Researcher: The target is an archaeal molybdopterin synthase sulfur carrier subunit, and the binder is an 87-residue minibinder.

Target sequence: MPECVYQAAPPAQAMTSITVHVLAFGPAAERLGGRHHTKDVQQGTTAGALAVSLGLEDWLSMGMALAINGERVERDTVLGDGVELALLPPVSGG

Starting binder: SRLERLLRIYEWAREFLLEQFDRLKEAVERGASDERFERLARWVIEDAEALRDAGEEIREEAPEYLEEAERLNREAAEFIERERRRR

Modelled complex:
Amino acid sequence: MPECVYQAAPPAQAMTSITVHVLAFGPAAERLGGRHHTKDVQQGTTAGALAVSLGLEDWLSMGMALAINGERVERDTVLGDGVELALLPPVSGG
Amino acid sequence: SRLERLLRIYEWAREFLLEQFDRLKEAVERGASDERFERLARWVIEDAEALRDAGEEIREEAPEYLEEAERLNREAAEFIERERRRR
Repeated sequence: MPECVYQAAPPAQAMTSITVHVLAFGPAAERLGGRHHTKDVQQGTTAGALAVSLGLEDWLSMGMALAINGERVERDTVLGDGVELALLPPVSGG
Repeated sequence: SRLERLLRIYEWAREFLLEQFDRLKEAVERGASDERFERLARWVIEDAEALRDAGEEIREEAPEYLEEAERLNREAAEFIERERRRR
């Protein structure tokens, strides 16, 4: 049987997906079911937005530490394709 | 390199733990309420777990970091248990 081949050009928005590697530590790893994850997100997604989508908004509001490729970043930092986003517990006490 | 990135994360996690542990010790010395003590202790435990996880990431290349992380975890747990028994 011939396989169905999609011949139309994909929608422009489908061409804007990026792949982000997530490295989670401590309770973040527990919530995510492991330390290592790969997520496909829309281009323009911020580190904070990804963390919220992973169910970590309470930590983010308490100052969760975020790093991209080993460098600390703020939550509004836009993610690039193929980056490693590290999620660490916040320093400030609540 | 991957190792360099992970070592930066380990050092950062270690700094977080040591800062929070100092805050817990200071709060205990100043007579913190049970509620504040337990809240700060929870943060120390979580930071210690994160440090252990960071040590795990580099265990094959540099096992001494996991050994340090485990030692710091034990020191924090012992301090917290001793204070709980006193209260």

What is the site like?

Modeller: Every structure and outcome here is computed, and none rests on a measurement. The target offers a nonpolar patch around Phe25, Leu88 and Pro89, bordered by Pro27, Met62, Pro90 and Val91, with charged Arg35, Arg72 and Glu84 nearby. Two binder helices lie across it.

Researcher: In what direction, if any, would mutating the binder's tryptophan 12 to isoleucine move binding?

Modeller: Sharply upward, by prediction. In the first helix, Trp12 rests on the target's Ala67 and Arg72. Isoleucine keeps Arg72 and trades Ala67 for Leu88, suggesting that a compact hydrophobic group fits better. This variant becomes the working design, on which further mutations are made.

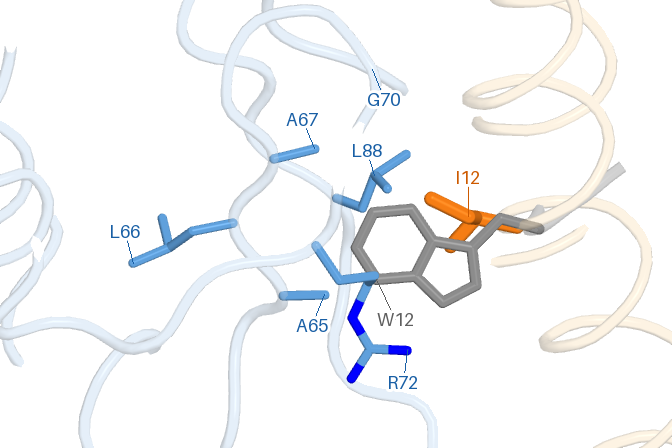
Tryptophan 12 to isoleucine, with the old side chain gray, the new one orange and target residues, including Ala67, Arg72 and Leu88, blue. The close-ups each come from a single predicted structure, whose polar contacts are dashed; the text goes by what most predictions agree on, which may be fewer bonds.

Researcher: How would aspartate 47 to phenylalanine, in the second helix, change the interaction?

Modeller: It is predicted to weaken it greatly. Aspartate only grazes the target's Pro89, Pro90 and Val91, whereas phenylalanine lies against both prolines. These added contacts don't explain the loss. Asp47 stays.

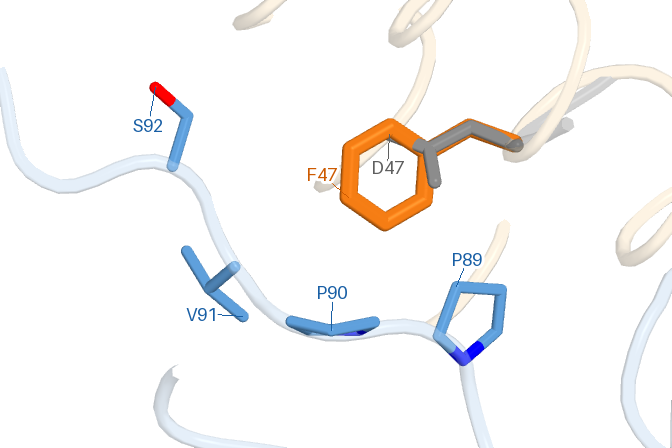
Aspartate 47 to phenylalanine, beside target Pro89, Pro90 and Val91.

Researcher: What is the net effect of phenylalanine 16 to methionine with aspartate 47 to leucine?

Modeller: Essentially none is predicted. Methionine, in the first helix, keeps the target's Ala65 and Val91 and exchanges Arg72 for Leu88, while leucine hardly reaches the target. Neither is kept.

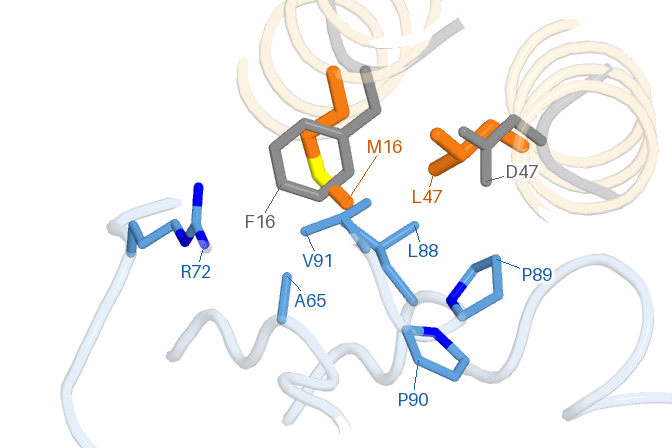
Phenylalanine 16 to methionine and aspartate 47 to leucine, with target Ala65, Arg72, Leu88 and Val91.

Researcher: Which way, if either, would glutamate 46 to tryptophan move binding?

Modeller: Upward, in the prediction. Both side chains reach from the second helix to the target's Pro27, but a broad indole probably covers that nonpolar ring better than glutamate does. Trp46 joins the working design.

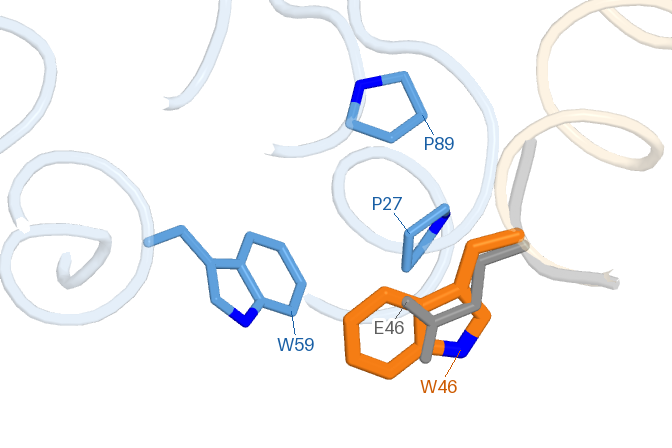
Glutamate 46 to tryptophan, near target Pro27, Trp59 and Pro89.

Researcher: How would alanine 54 to phenylalanine change the interaction?

Modeller: It would be expected to weaken it severely. Either residue meets the target's Phe25 from the second helix, but with phenylalanine there, the binder's Ile9 loses its own contact with Phe25. The added ring may crowd a shared surface. Ala54 stays.

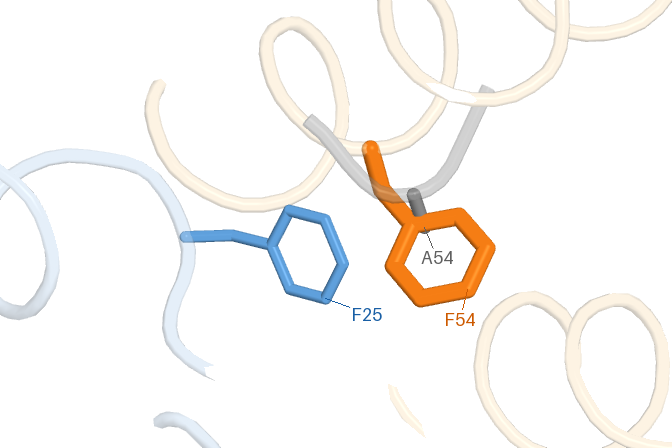
Alanine 54 to phenylalanine, next to target Phe25.

Researcher: What is the net effect of isoleucine 9 to methionine?

Modeller: A large predicted loss in binding. From the first helix, Ile9 touches the target's Phe25, Gly70 and Ala86. Methionine keeps Phe25 but leaves the other two for Leu23, so the branched shape seems to fill this spot better than a flexible chain. Ile9 remains.

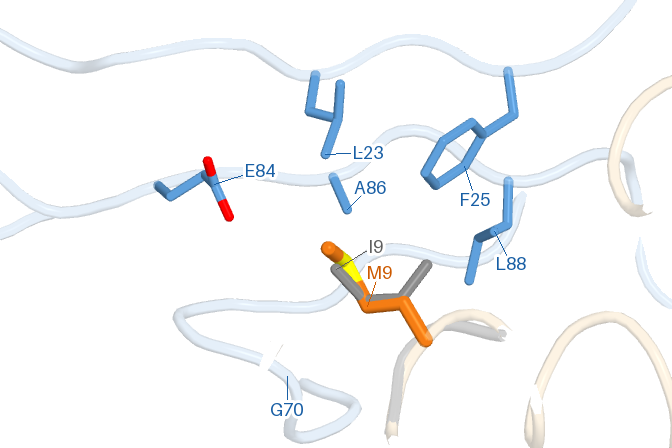
Isoleucine 9 to methionine, among target Leu23, Phe25, Gly70 and Ala86.

Researcher: In what direction, if any, would glutamine 20 to threonine with aspartate 53 to histidine move binding?

Modeller: Predicted binding stays about level. Threonine gives up a marginal contact with the target's Ser92. Histidine preserves what aspartate does, lying against the target's Phe25 and Arg35 and hydrogen bonding to the Gly26 backbone, and adds some packing on that glycine. The working design is unchanged.

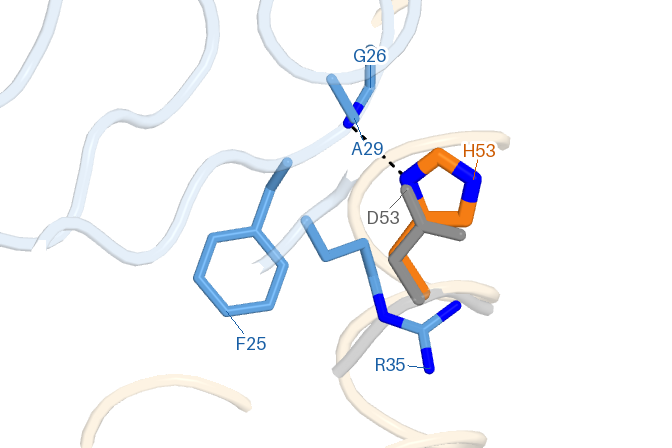
Aspartate 53 to histidine, with target Phe25, Gly26 and Arg35.

Researcher: How would glutamate 61 to aspartate change the interaction?

Modeller: It likely wouldn't, according to the prediction. This second-helix position keeps its negative charge and has no lasting contact with the target in either form. Glu61 stays.

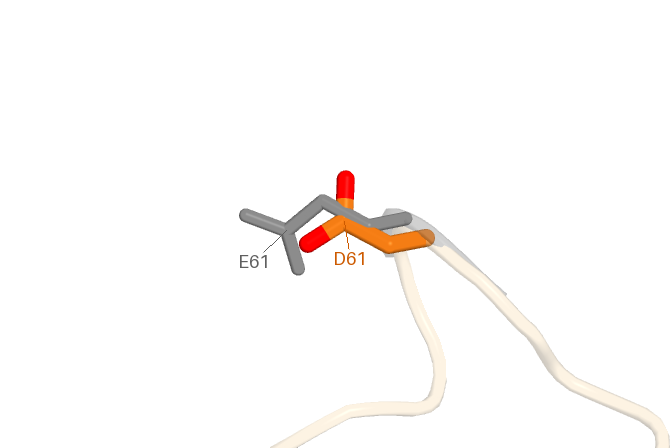
Glutamate 61 to aspartate, with no target residue near enough to draw.

Researcher: What is the net effect of isoleucine 12 to arginine with tryptophan 43 to serine?

Modeller: A net loss in predicted binding. Arginine replaces packing against the target's Arg72 and Leu88 with a positive charge close to Arg72. Serine, in the second helix, loses tryptophan's contacts with the target's Met62, Pro90 and Ser92. Repulsion, lost packing or both could be responsible, and neither mutation is kept.

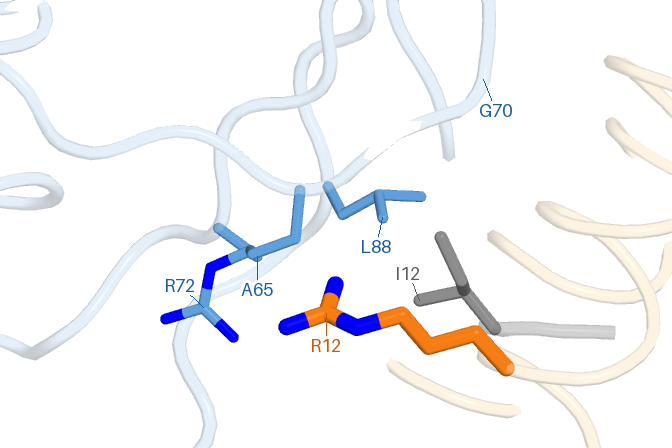
Isoleucine 12 to arginine, near target Arg72 and Leu88.

Researcher: Which way, if either, would arginine 36 to histidine move binding?

Modeller: Neither way appreciably, as modelled. Arginine hydrogen bonds to the backbone of the target's Gly94, which histidine only brushes. A bond to a potentially mobile chain end may be worth little. The binder keeps Arg36.

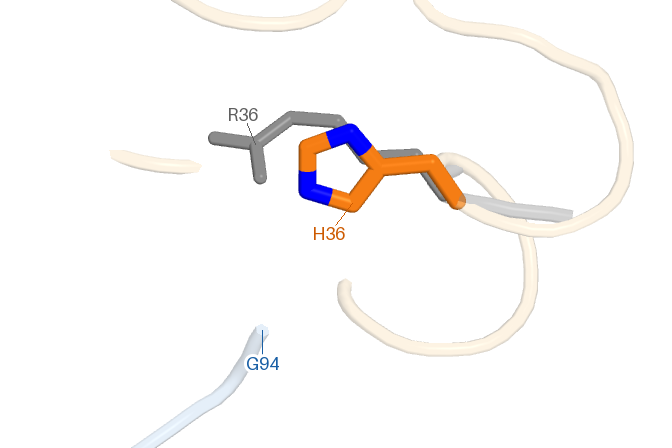
Arginine 36 to histidine, beside target Gly94.

Researcher: How would tryptophan 43 to valine with aspartate 47 to tryptophan change the interaction?

Modeller: It is predicted to strengthen it. Valine trades the target's Met62, Pro90 and Ser92 for Val91. Where aspartate hardly made contact, Trp47 reaches the target's Ala65, Leu88 and Pro89 and hydrogen bonds to the Pro90 backbone.

Phenylalanine's side chain cannot make that bond, and it also had the binder's bulky Trp43 one helical turn away. Either difference might explain why the two aromatics fare differently, though neither mutation here can be credited alone. Both enter the working design.

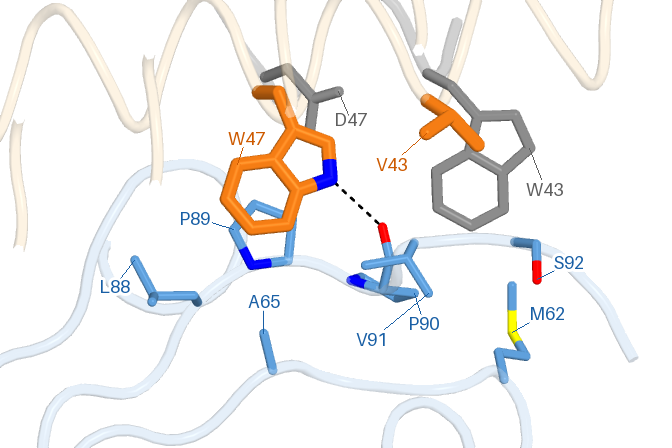
Tryptophan 43 to valine and aspartate 47 to tryptophan, with target Ala65, Leu88, Pro89, Pro90 and Val91.

Researcher: What is the net effect of valine 43 to isoleucine with tryptophan 46 to isoleucine?

Modeller: A large computed loss in binding. Trp46 now spans the target's Pro27, Met62, Pro89 and Pro90, while isoleucine reaches only Pro27 and Pro89. Binder position 43 shifts from target Val91 to Ser92, and Trp47 loses target Ala65. Reduced coverage is a plausible cause. Both mutations are set aside.

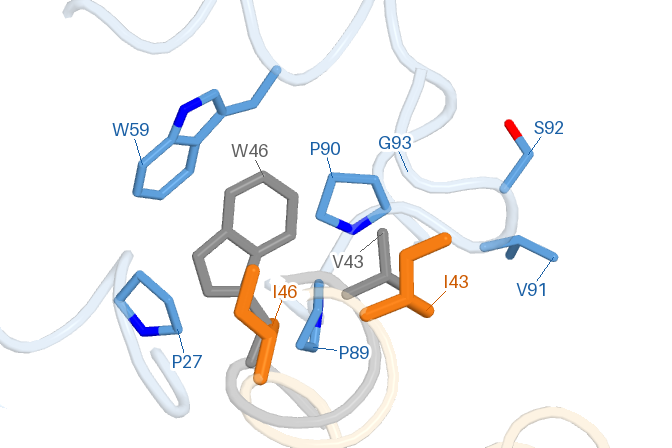
Valine 43 to isoleucine and tryptophan 46 to isoleucine, near target Pro27, Pro89, Pro90 and Ser92.

Researcher: In what direction, if any, would leucine 6 to isoleucine move binding?

Modeller: It is expected to stay put. Leucine skims the target's Leu23, and isoleucine skims Leu23 and Glu84, so this first-helix position remains peripheral. Leu6 stays.

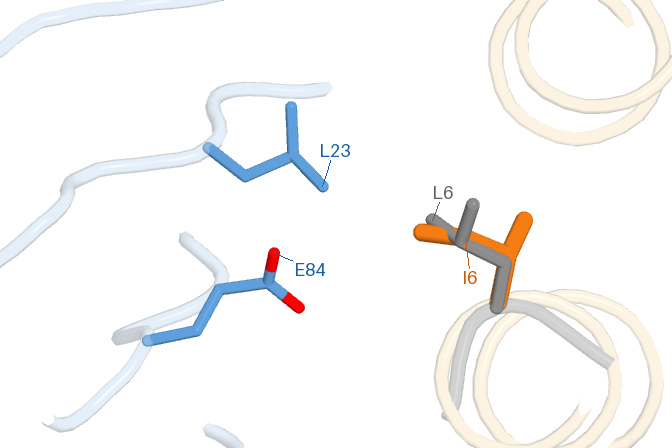
Leucine 6 to isoleucine, near target Leu23 and Glu84.

Researcher: How would alanine 54 to isoleucine with glutamate 57 to tryptophan change the interaction?

Modeller: Little change is predicted. Isoleucine still meets the target's Phe25. Glutamate's salt bridge to target Arg35 and hydrogen bond to target His36 give way to tryptophan packing against Phe25 and Arg35. Gains and losses may cancel, and neither mutation is adopted.

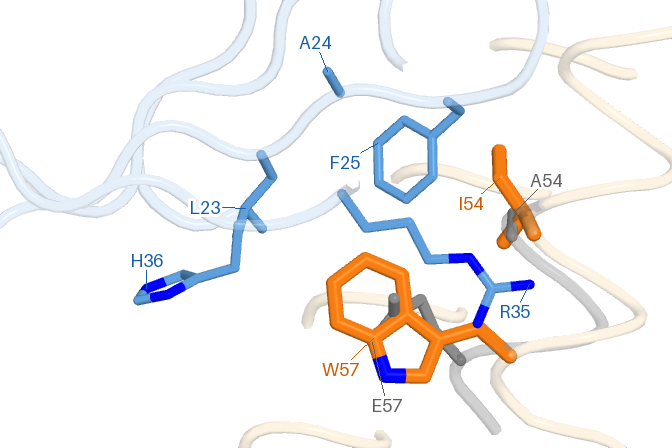
Alanine 54 to isoleucine and glutamate 57 to tryptophan, with target Phe25, Arg35 and His36.

Researcher: What is the net effect of alanine 54 to tyrosine?

Modeller: A steep drop in predicted binding. Tyrosine touches the target's Leu88 as well as Phe25, but the binder's Ile9 again loses Phe25. Both aromatic replacements break that contact and isoleucine doesn't, which suggests room for some growth but not for a ring. Ala54 remains.

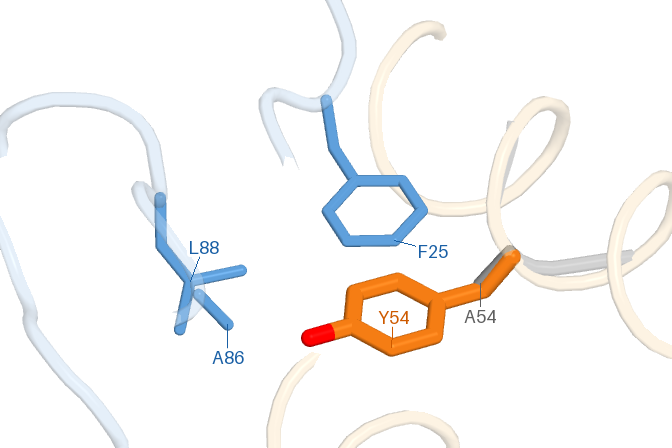
Alanine 54 to tyrosine, beside target Phe25, Ala86 and Leu88.

Researcher: Which way, if either, would tryptophan 46 to valine move binding?

Modeller: Downward, by prediction. Valine retains the target's Pro27 and Pro89 but misses Met62 and Pro90, and the binder's Trp47 loses target Ala65. This single mutation supports the idea that Trp46 matters for its reach, and perhaps for positioning its neighbour. Trp46 stays.

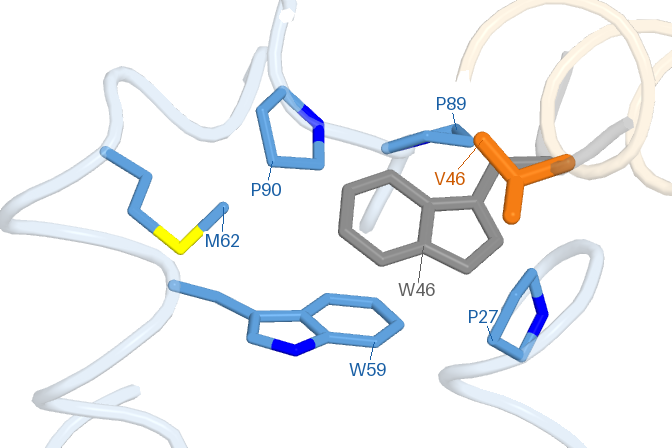
Tryptophan 46 to valine, with target Pro27, Met62, Pro89 and Pro90.

Researcher: How would phenylalanine 16 to glutamate with glutamine 20 to arginine change the interaction?

Modeller: The modelled strength is about the same. Glutamate largely gives up phenylalanine's packing against the target's Arg72 and Val91. Arginine settles against Val91, which glutamine only grazed, and may compensate. The working design stands.

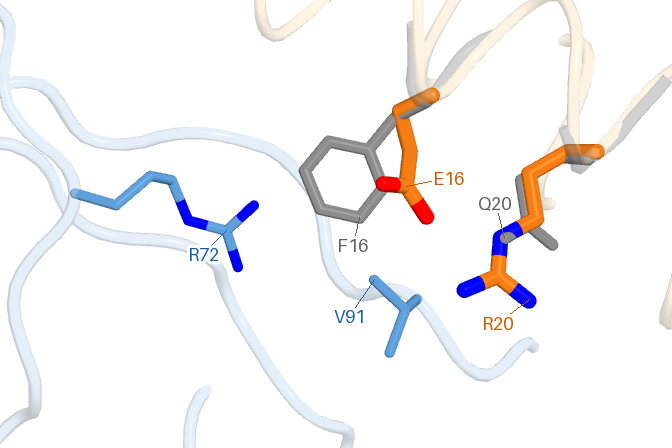
Phenylalanine 16 to glutamate and glutamine 20 to arginine, near target Arg72 and Val91.

Researcher: What is the net effect of tryptophan 46 to isoleucine with tryptophan 47 to glycine?

Modeller: A heavy loss in predicted binding. Isoleucine holds only the target's Pro27. Glycine scarcely reaches target Pro89 and forfeits Ala65, Leu88 and the hydrogen bond to Pro90. Besides removing packing, glycine may loosen the helix. Both tryptophans stay.

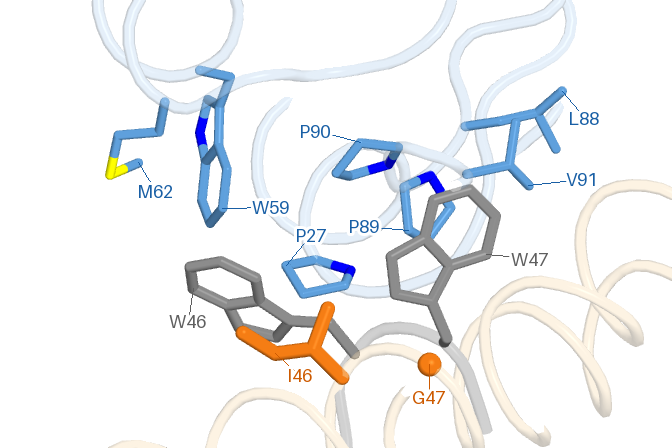
Tryptophan 46 to isoleucine and tryptophan 47 to glycine, with target Pro27, Met62, Leu88, Pro89 and Pro90.

Researcher: Which design comes out best overall?

Modeller: The one combining tryptophan 12 to isoleucine, tryptophan 43 to valine, glutamate 46 to tryptophan and aspartate 47 to tryptophan. It is predicted to bind far better than the start, and its interface is modelled with confidence.

Final binder: SRLERLLRIYEIAREFLLEQFDRLKEAVERGASDERFERLARVVIWWAEALRDAGEEIREEAPEYLEEAERLNREAAEFIERERRRR

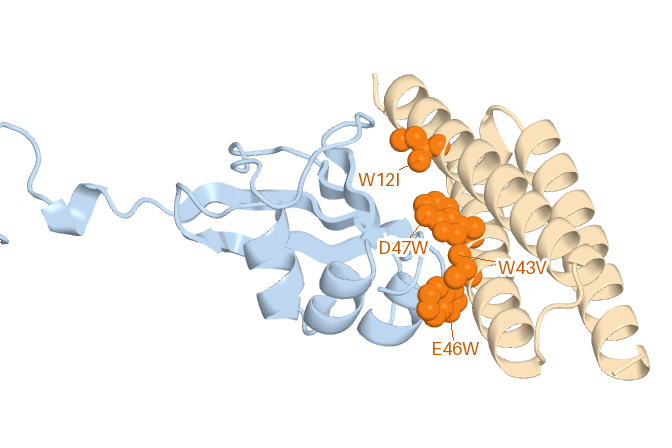
The final complex, with the target pale blue, the binder pale orange and side chains that differ from the start as orange spheres.

Researcher: What does this target want from a binder?

Modeller: The predictions favor broad aromatic coverage of its proline-rich surface. Binder Trp46 spans target Pro27, Met62, Pro89 and Pro90. Binder Trp47, paired with the smaller Val43, adds packing around target Leu88 and a backbone hydrogen bond. Elsewhere they favor compact hydrophobic side chains: isoleucine at binder positions 9 and 12, and alanine at 54 facing target Phe25.

Around that core, binder Arg5 and Glu57 form salt bridges with target Glu84 and Arg35 respectively, though no variant isolates their value. Binder positions 6, 16, 20, 36, 53, 57 and 61 tolerate the replacements tried, some only tested in pairs.

The predictions argue against aromatic rings at binder position 54, methionine at 9, smaller side chains at 46 and phenylalanine at 47 alongside Trp43. Less certainly, because each comes with a second mutation, they also disfavor glycine at 47 and a positive charge at 12 facing the target's Arg72.